# Reading a nanobody interface, edit by edit

Our target is a Holliday junction resolvase from Clostridia.

Target sequence: MNSREKGKRGEIEAAHILQQYGFDARRGQQYCGANGDADVIGTPGLHFEIKRNEHLNIEAAMKQSVHDAREGETPVVMHRKNRSEWMVTLRLDDFMKLIGKKE

Starting nanobody, numbered sequentially along the chain: QVQLQESGGGLVQAGGSLRLSCAASGSGFSFVLMGWYRQAPGKEREFVATILLDGATAYADSVKGRFTISRDNAKNTVYLQMNSLKPEDTAVYYCAVLAFDLRGFKFTDLYWGQGTQVTVSS

Predicted structure:
């Protein structure tokens, strides 16, 4: 499986996980504009940068997520290595806002 | 324990309006995502609308411009204003809520309401 196909499957898997949390999440194939590998749509107020790889530079991925997030969206990196659970990384203040502990 | 109280359904003529409500309660929870799905007879449950704590919203294409979701965070209540109703909007509408358990410091499973019948006659 080439790296493009692995990235696509990662985005499909991430969208399915997000659906379990009540988002109408799906892969946004026609909108490869900003790109890189992460284009999950249906997550209002959140920008998910999807990383499905073994050697993640989390600081670079967070910078990419911040750069690609639209105005008013919270930038998030959603990431997984082989044989590991999905994890998210986001800025602390943003997390506290999402759970209602910061206005 | 999270409890959901749904209200606002009923029978309405095509072109009419209804407002659905869903109040979430439970000590020690933050209600991060609230919204509705619907299920018509013989069809699968489909997404209608969601709203996050910060007010960000999403709608199914079939309801954009006709339905408005809003929430009152002081009451932990979500509202779906349904205008210009059509017979194809006839369905059971299920409130869906994602909570964060502040004591366990984790998200819950998604909570579902019992469902509210909306019937739009032609």
């Amino acid at each position: 499986m080439n790296s493009r196909e692995k990235g696509k499957r990662g985005e499909i898997e991430a969208a399915h996980i997000l659906q379990q949390y009540g988002f109408d999440a799906r892969r946004g194939q026609q909108y490869c504009g900003a790109n890189g590998d992460a284009d999950v749509i249906g997550t209002p107020g959140l920008h998910f940068e999807i990383k499905r790889n073994e050697h993640l530079n989390i600081e670079a991925a967070m910078k990419q997520s911040v750069h690609d997030a639209r105005e008013g969206e919270t930038p998030v990196v959603m990431h997984r290595k082989n044989r590991s659970e999905w994890m998210v990384t986001l800025r602390l203040d943003d997390f506290m806002k999402l759970i209602g502990k910061k206005e | 324990q999270v409890q959901l109280q749904e209200s606002g359904g009923g029978l309405v003529q095509a072109g009419g309006s209804l407002r659905l409500s869903c109040a979430a309660s439970g000590s020690g929870f933050s209600f991060v995502l609230m919204g509705w799905y619907r299920q018509a007879p013989g069809k699968e449950r489909e997404f209608v609308a969601t709203i996050l704590l910060d007010g960000a919203t999403a709608y199914a294409d079939s309801v954009k411009g006709r339905f408005t979701i809003s929430r009152d965070n002081a009451k932990n209540t979500v509202y779906l204003q349904m205008n210009s109703l059509k017979p194809e909007d006839t369905a059971v509408y299920y409130c869906a809520v994602l909570a964060f358990d502040l004591r366990g410091f984790k998200f819950t499973d998604l909570y579902w309401g019992q469902g509210t019948q909306v019937t739009v006659s032609s």

Every structure and every effect on binding described here comes from computer prediction, and none from a laboratory measurement.

## 1. L52D and L53E

Variant L52D/L53E is predicted to behave as a severely compromised binder next to the starting design, our reference. Both positions lie in CDR2, where L52 rests on the target's F23 and L53 grazes the target's L98, I99 and G100. With the acids in place, the model cannot settle on a complex. Charge may be costly on this largely nonpolar surface, and we keep both leucines.

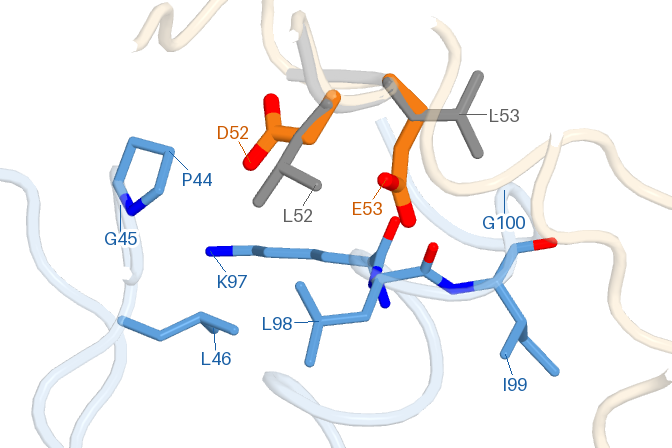
L52D and L53E are overlaid on the reference pose near target P44 to L46 and K97 to G100, with old side chains gray, new ones orange and target residues blue. Dashes in these pictures mark polar contacts in a single prediction; only those that persist from model to model count as bonds in the text.

## 2. L53D

Per the model, L53D probably impairs recognition of the target severely. One acid is enough to leave the pose uncertain. Notice that the target residues L53 brushes lie at the end of a helix, where exposed backbone carbonyls could repel a carboxylate.

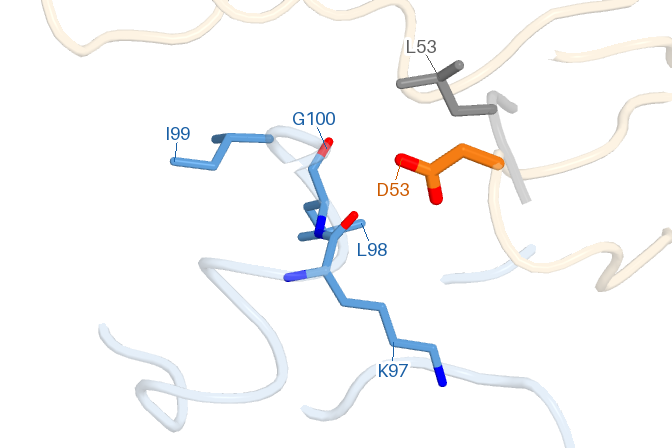
L53D is shown beside target K97, L98, I99 and G100.

## 3. L33Y and A58M

With L33Y and A58M, predicted binding comes out far weaker than for the reference. In CDR1, L33 lies against target G22 and F23, while A58 in CDR2 meets target P44. Both replacements are larger, and no reliable pose emerges, so perhaps one site or both lack the room.

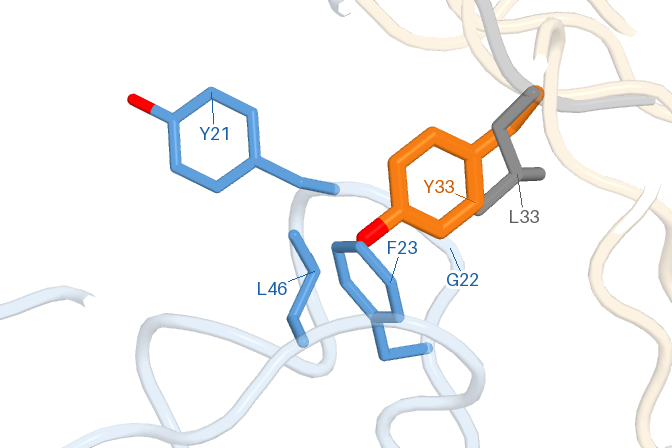
L33Y is overlaid on the reference pose near target Y21, G22, F23 and L46.

## 4. L53I and T57A

Variant L53I/T57A behaves, in the prediction, as a greatly improved binder. Where leucine only grazed the target's L98, isoleucine settles against it, and the binder's L52 also reaches that leucine and target G45. Position 57 in CDR2 just skims target P44, before and after. Closer nonpolar packing is a plausible explanation, although we cannot divide the credit. Both edits enter the reference.

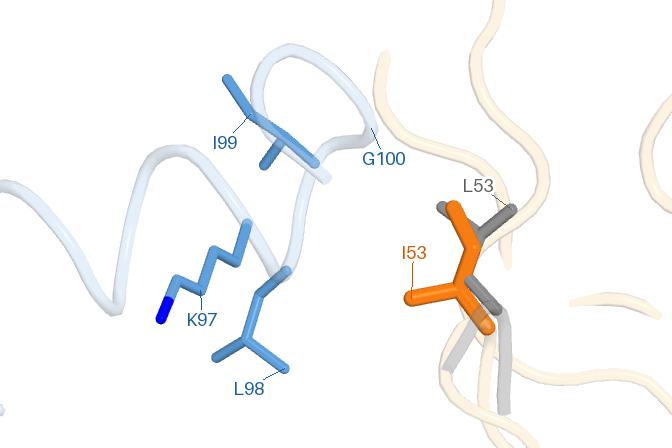
L53I is shown with target K97 through G100.

## 5. L33V and I53R

Per the model, L33V with I53R probably enhances recognition. The smaller V33 keeps target F23 but lets go of G22, and position 53 moves from target L98 to G100, where a positive charge may suit the helix end.

The neighbors rearrange too. The binder's T50 gains a hydrogen bond to the target's G22 backbone as framework Y37 loses one. T50 and L52 both pick up target P44, and L52 leaves target G45 and L98. We cannot single out a cause, and this pair becomes the new reference.

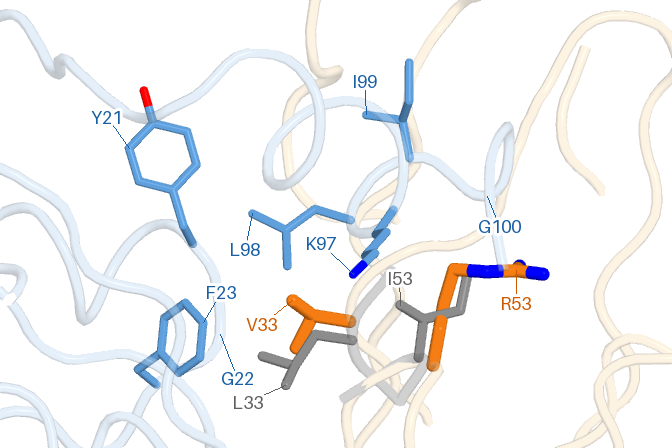
L33V and I53R are shown with target Y21 to F23 and K97 to G100.

## 6. F100M and F105L

With F100M and F105L, computed binding comes out much weaker than for the reference. We are now in CDR3, where F100 covers target F95 and I99, and F105 also meets F95. Methionine keeps both partners, but L105 loses F95 and only brushes I99. This hydrophobic stretch of helix may favor broad aromatic faces, so the phenylalanines stay.

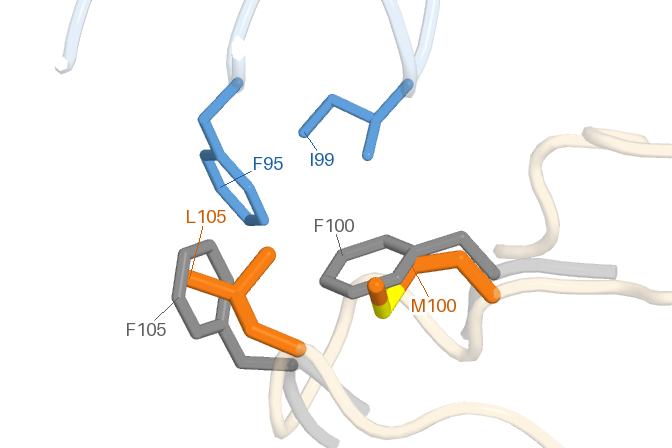
F100M and F105L are shown against target F95 and I99.

## 7. F100Y and F105I

Variant F100Y/F105I is expected to be a badly compromised binder. Tyrosine still reaches target F95 and I99, but I105 makes no lasting contact. The binder's T50 also loses its hold on target G22 and P44, while L52 picks up G45. Keeping a ring at 100 does not rescue this pair; the added hydroxyl or the missing ring at 105 could be responsible.

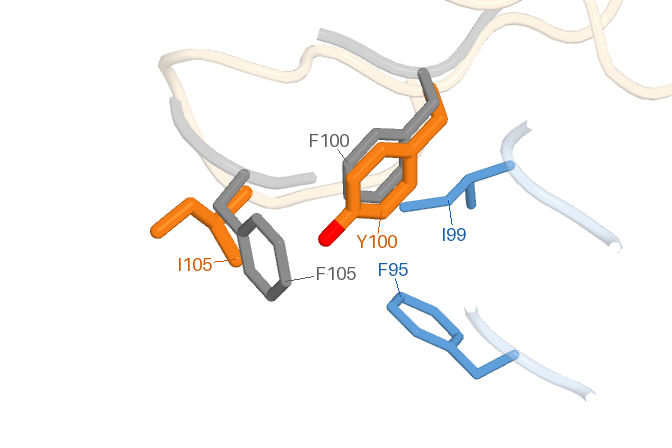
F100Y and F105I are shown with target F95 and I99.

## 8. L52Q and L110I

Per the model, L52Q with L110I probably impairs recognition heavily. In the reference, L52 nestles among target F23, P44 and L46, and L110 in CDR3 lies along target Q20, Y21 and G22. The variant has no dependable pose. An amide may fit that greasy patch poorly, though the altered branching at 110 could also matter.

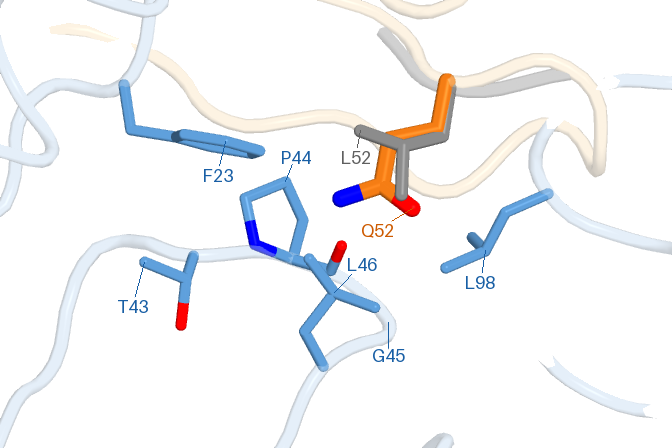
L52Q is overlaid on the reference pose among target F23, P44, L46 and L98.

## 9. L102M

With L102M, predicted binding comes out about equal to the reference. This CDR3 leucine leans on target K101, and methionine keeps that contact while adding I99. The extra reach brings no clear gain, so we stay with leucine.

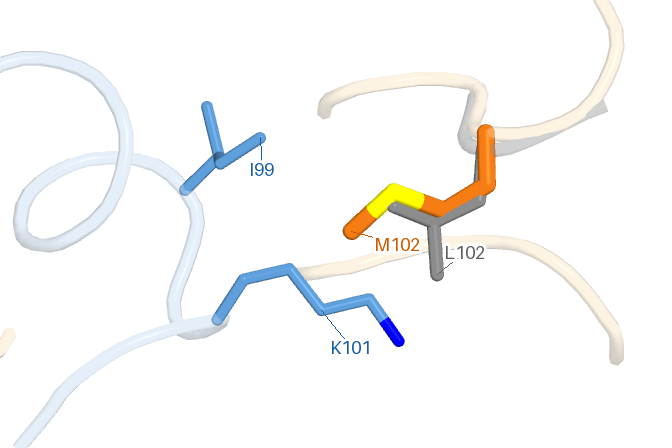
L102M is shown beside target I99 and K101.

## 10. F105W and L110P

Variant F105W/L110P is modelled as a much poorer binder. Tryptophan extends from target F95 to M96 and I99, but proline retains only Y21 of the target's Q20 to G22 stretch. The hydrogen bond to target G22 passes from T50 to Y37, and the binder's L52 trades target F23 for G45. Proline may distort CDR3, or tryptophan may nudge the binder out of place; we keep neither.

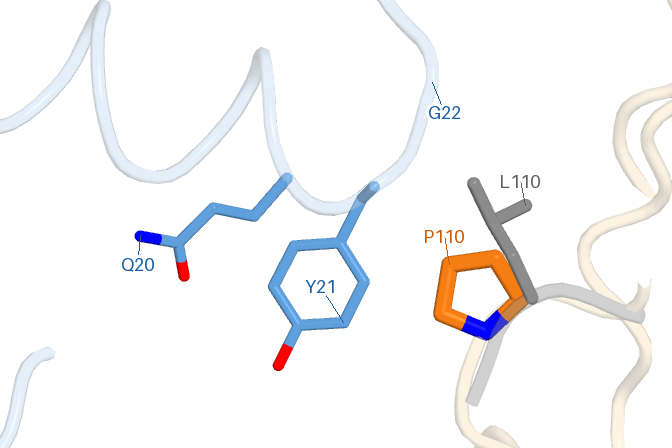
P110, from the edit L110P, is shown near target Q20, Y21 and G22.

## 11. R53D and F105P

Per the model, R53D with F105P probably does severe damage to recognition. R53 had rested on target G100 and F105 on target F95, and now the binder cannot be placed with any certainty. This fits our earlier aspartate at 53, although swapping an aromatic ring for a rigid proline could be harmful too.

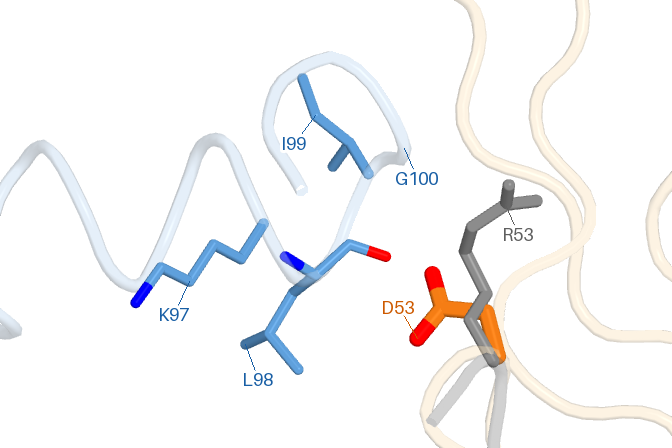
R53D is overlaid on the reference pose beside target K97 through G100.

## 12. F100A and F107V

With F100A and F107V, expected binding comes out far weaker than for the reference. Alanine removes the ring covering target F95 and I99, and no trustworthy pose remains. F107 only grazes target I99, but it might help support the shape of CDR3.

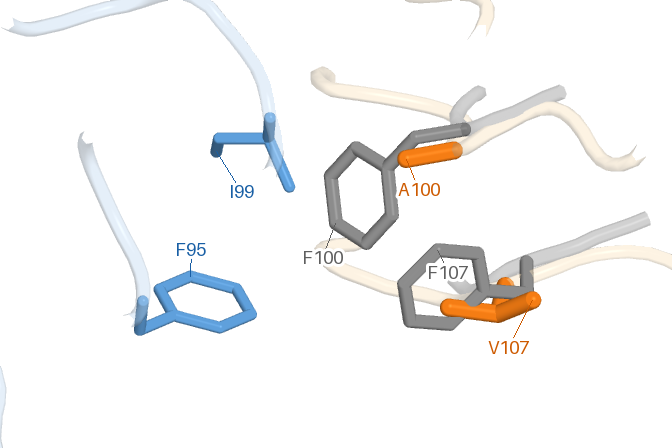
F100A and F107V are shown with target F95 and I99.

## 13. A57W and F100A

Variant A57W/F100A is predicted to be a compromised binder, though less drastically so. Tryptophan, like alanine, merely skims target P44. A100 keeps target I99 but loses F95, while the binder's L102 and F105 close in on I99, and F105 also reaches M96. These neighbors may partly make up for the missing ring, but the reference stands.

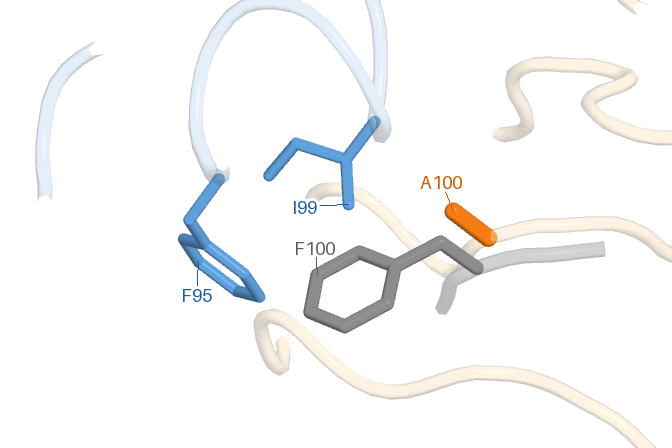
F100A is shown facing target F95 and I99.

## 14. L52I and A57V

Per the model, L52I with A57V probably impairs recognition. Isoleucine keeps target F23 but exchanges P44 and L46 for G45, and V57 remains at the fringe of P44. That suggests shape matters at 52 as well as hydrophobicity, though valine may share the blame.

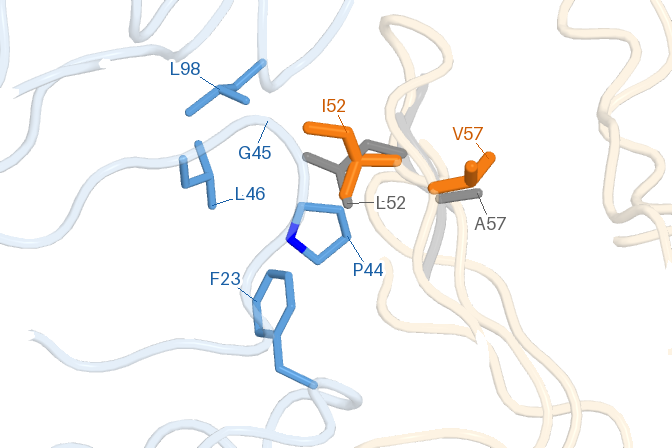
L52I and A57V are shown with target F23, P44, G45, L46 and L98.

## 15. L102E

With L102E, modelled binding comes out level with the reference. Glutamate preserves the contact with target K101 and adds a salt bridge to it. Why no gain? Such a pair may only repay the cost of drawing its charges out of water. Leucine stays.

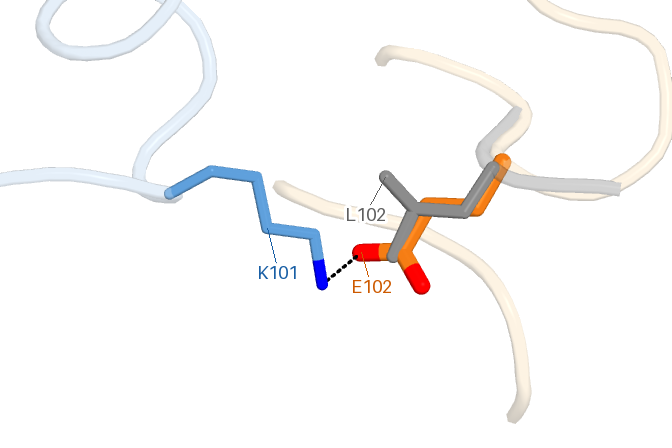
L102E is shown beside target K101.

## 16. T50I

Variant T50I is predicted to behave as an improved binder. This CDR2 threonine touches target P44 and hydrogen bonds to the target's G22 backbone. Isoleucine gives up that bond, keeps P44 and takes over target F23 from the binder's L52. Meanwhile, framework Y37 regains its hydrogen bond to G22. The binder seems to get better nonpolar packing while the target backbone keeps a partner. T50I joins the reference.

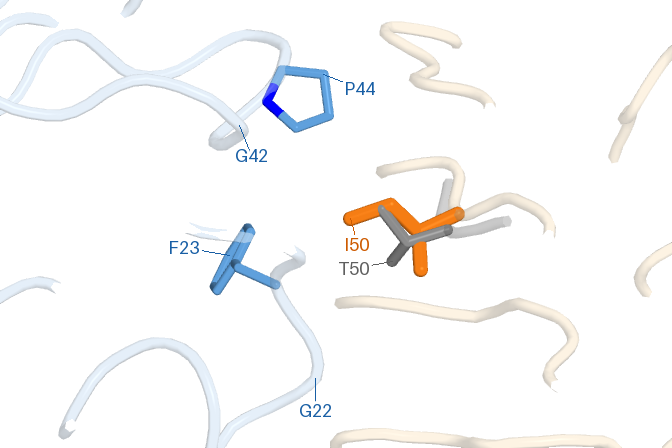
T50I is shown among target G22, F23, G42 and P44.

## 17. A99P

Per the model, A99P probably leaves recognition intact. Neither alanine nor proline at this CDR3 position makes sustained contact with the target. The loop apparently tolerates the stiffer backbone without profiting from it, so we retain alanine.

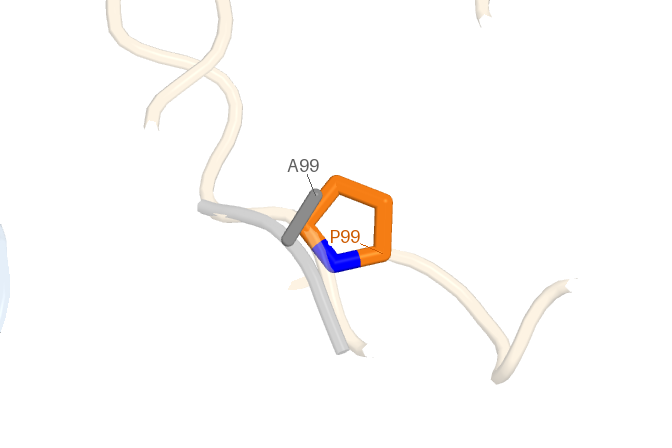
A99P is shown with no target residue close enough to draw.

## 18. L98F

With L98F, predicted binding comes out far weaker than for the reference. Both side chains at this CDR3 position lie against target Y21, and the binder's F107 even gains contact with target F95. The contacts do not explain the drop, though the bulkier ring might strain the loop.

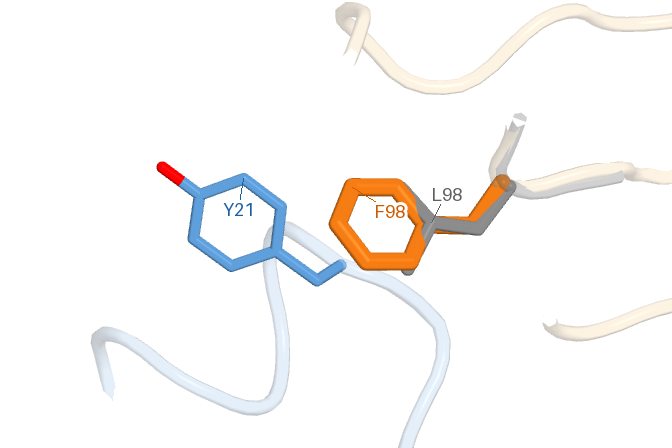
L98F is shown against target Y21.

## 19. S30A and F100T

Variant S30A/F100T is computed to be a severely compromised binder. S30 in CDR1 hydrogen bonds to the backbone of target I99, which an alanine side chain cannot do, and threonine removes the ring over target F95 and I99. The model finds no convincing arrangement. Either loss could matter, and neither edit is kept.

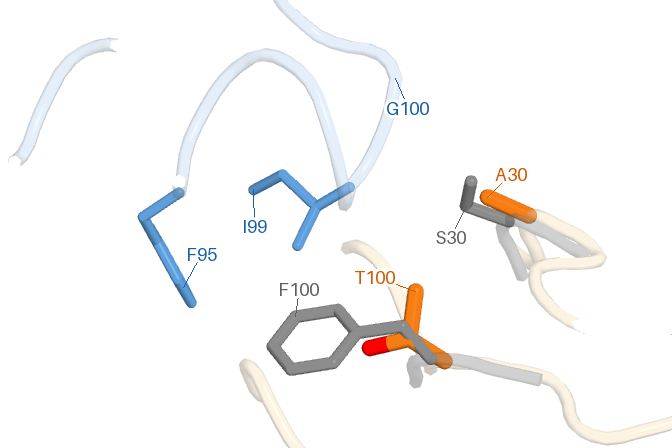
F100T and S30A are shown with target F95, I99 and G100.

## What this target wants

The best design is candidate 16, which carries L33V, T50I, L53R and T57A. Its interface is modelled with confidence, and it is predicted to bind far better than the starting design.

Final sequence: QVQLQESGGGLVQAGGSLRLSCAASGSGFSFVVMGWYRQAPGKEREFVAIILRDGAAAYADSVKGRFTISRDNAKNTVYLQMNSLKPEDTAVYYCAVLAFDLRGFKFTDLYWGQGTQVTVSS

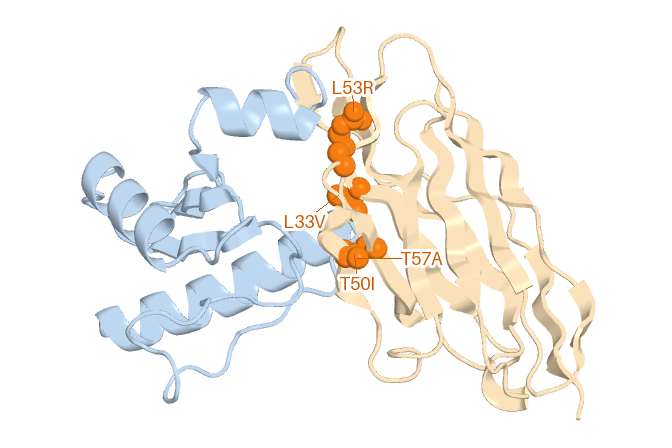
The final complex is shown with the target pale blue, the binder pale orange and the side chains changed from the start as orange spheres.

The predictions favor well-fitted hydrophobic side chains around the target's F23, P44 and L46: valine at binder position 33, isoleucine at 50 and leucine at 52, with alanines at 56 and 58. Isoleucine at 50 has the clearest support, since it wins as a single edit. Binder L98 and L110 cover target Y21 and G22, and framework F47 meets target D24.

Along the target's F95 to G100 stretch, they favor keeping phenylalanines at binder positions 100 and 105, although these were only ever changed in paired edits. Binder V32 meets target L98, and R53 sits by target G100. Binder S30 and Y37 supply hydrogen bonds to the backbone of target I99 and G22, respectively.

Binder positions 99 and 102 tolerate the substitutions tried, without predicted gain. The clearest things to avoid are an acid at 53 and phenylalanine at 98. Paired edits also counsel caution with polar residues at 52, extra bulk at 33 or 58, and proline at 105 or 110. For this target, the predictions reward a close fit more reliably than added contacts.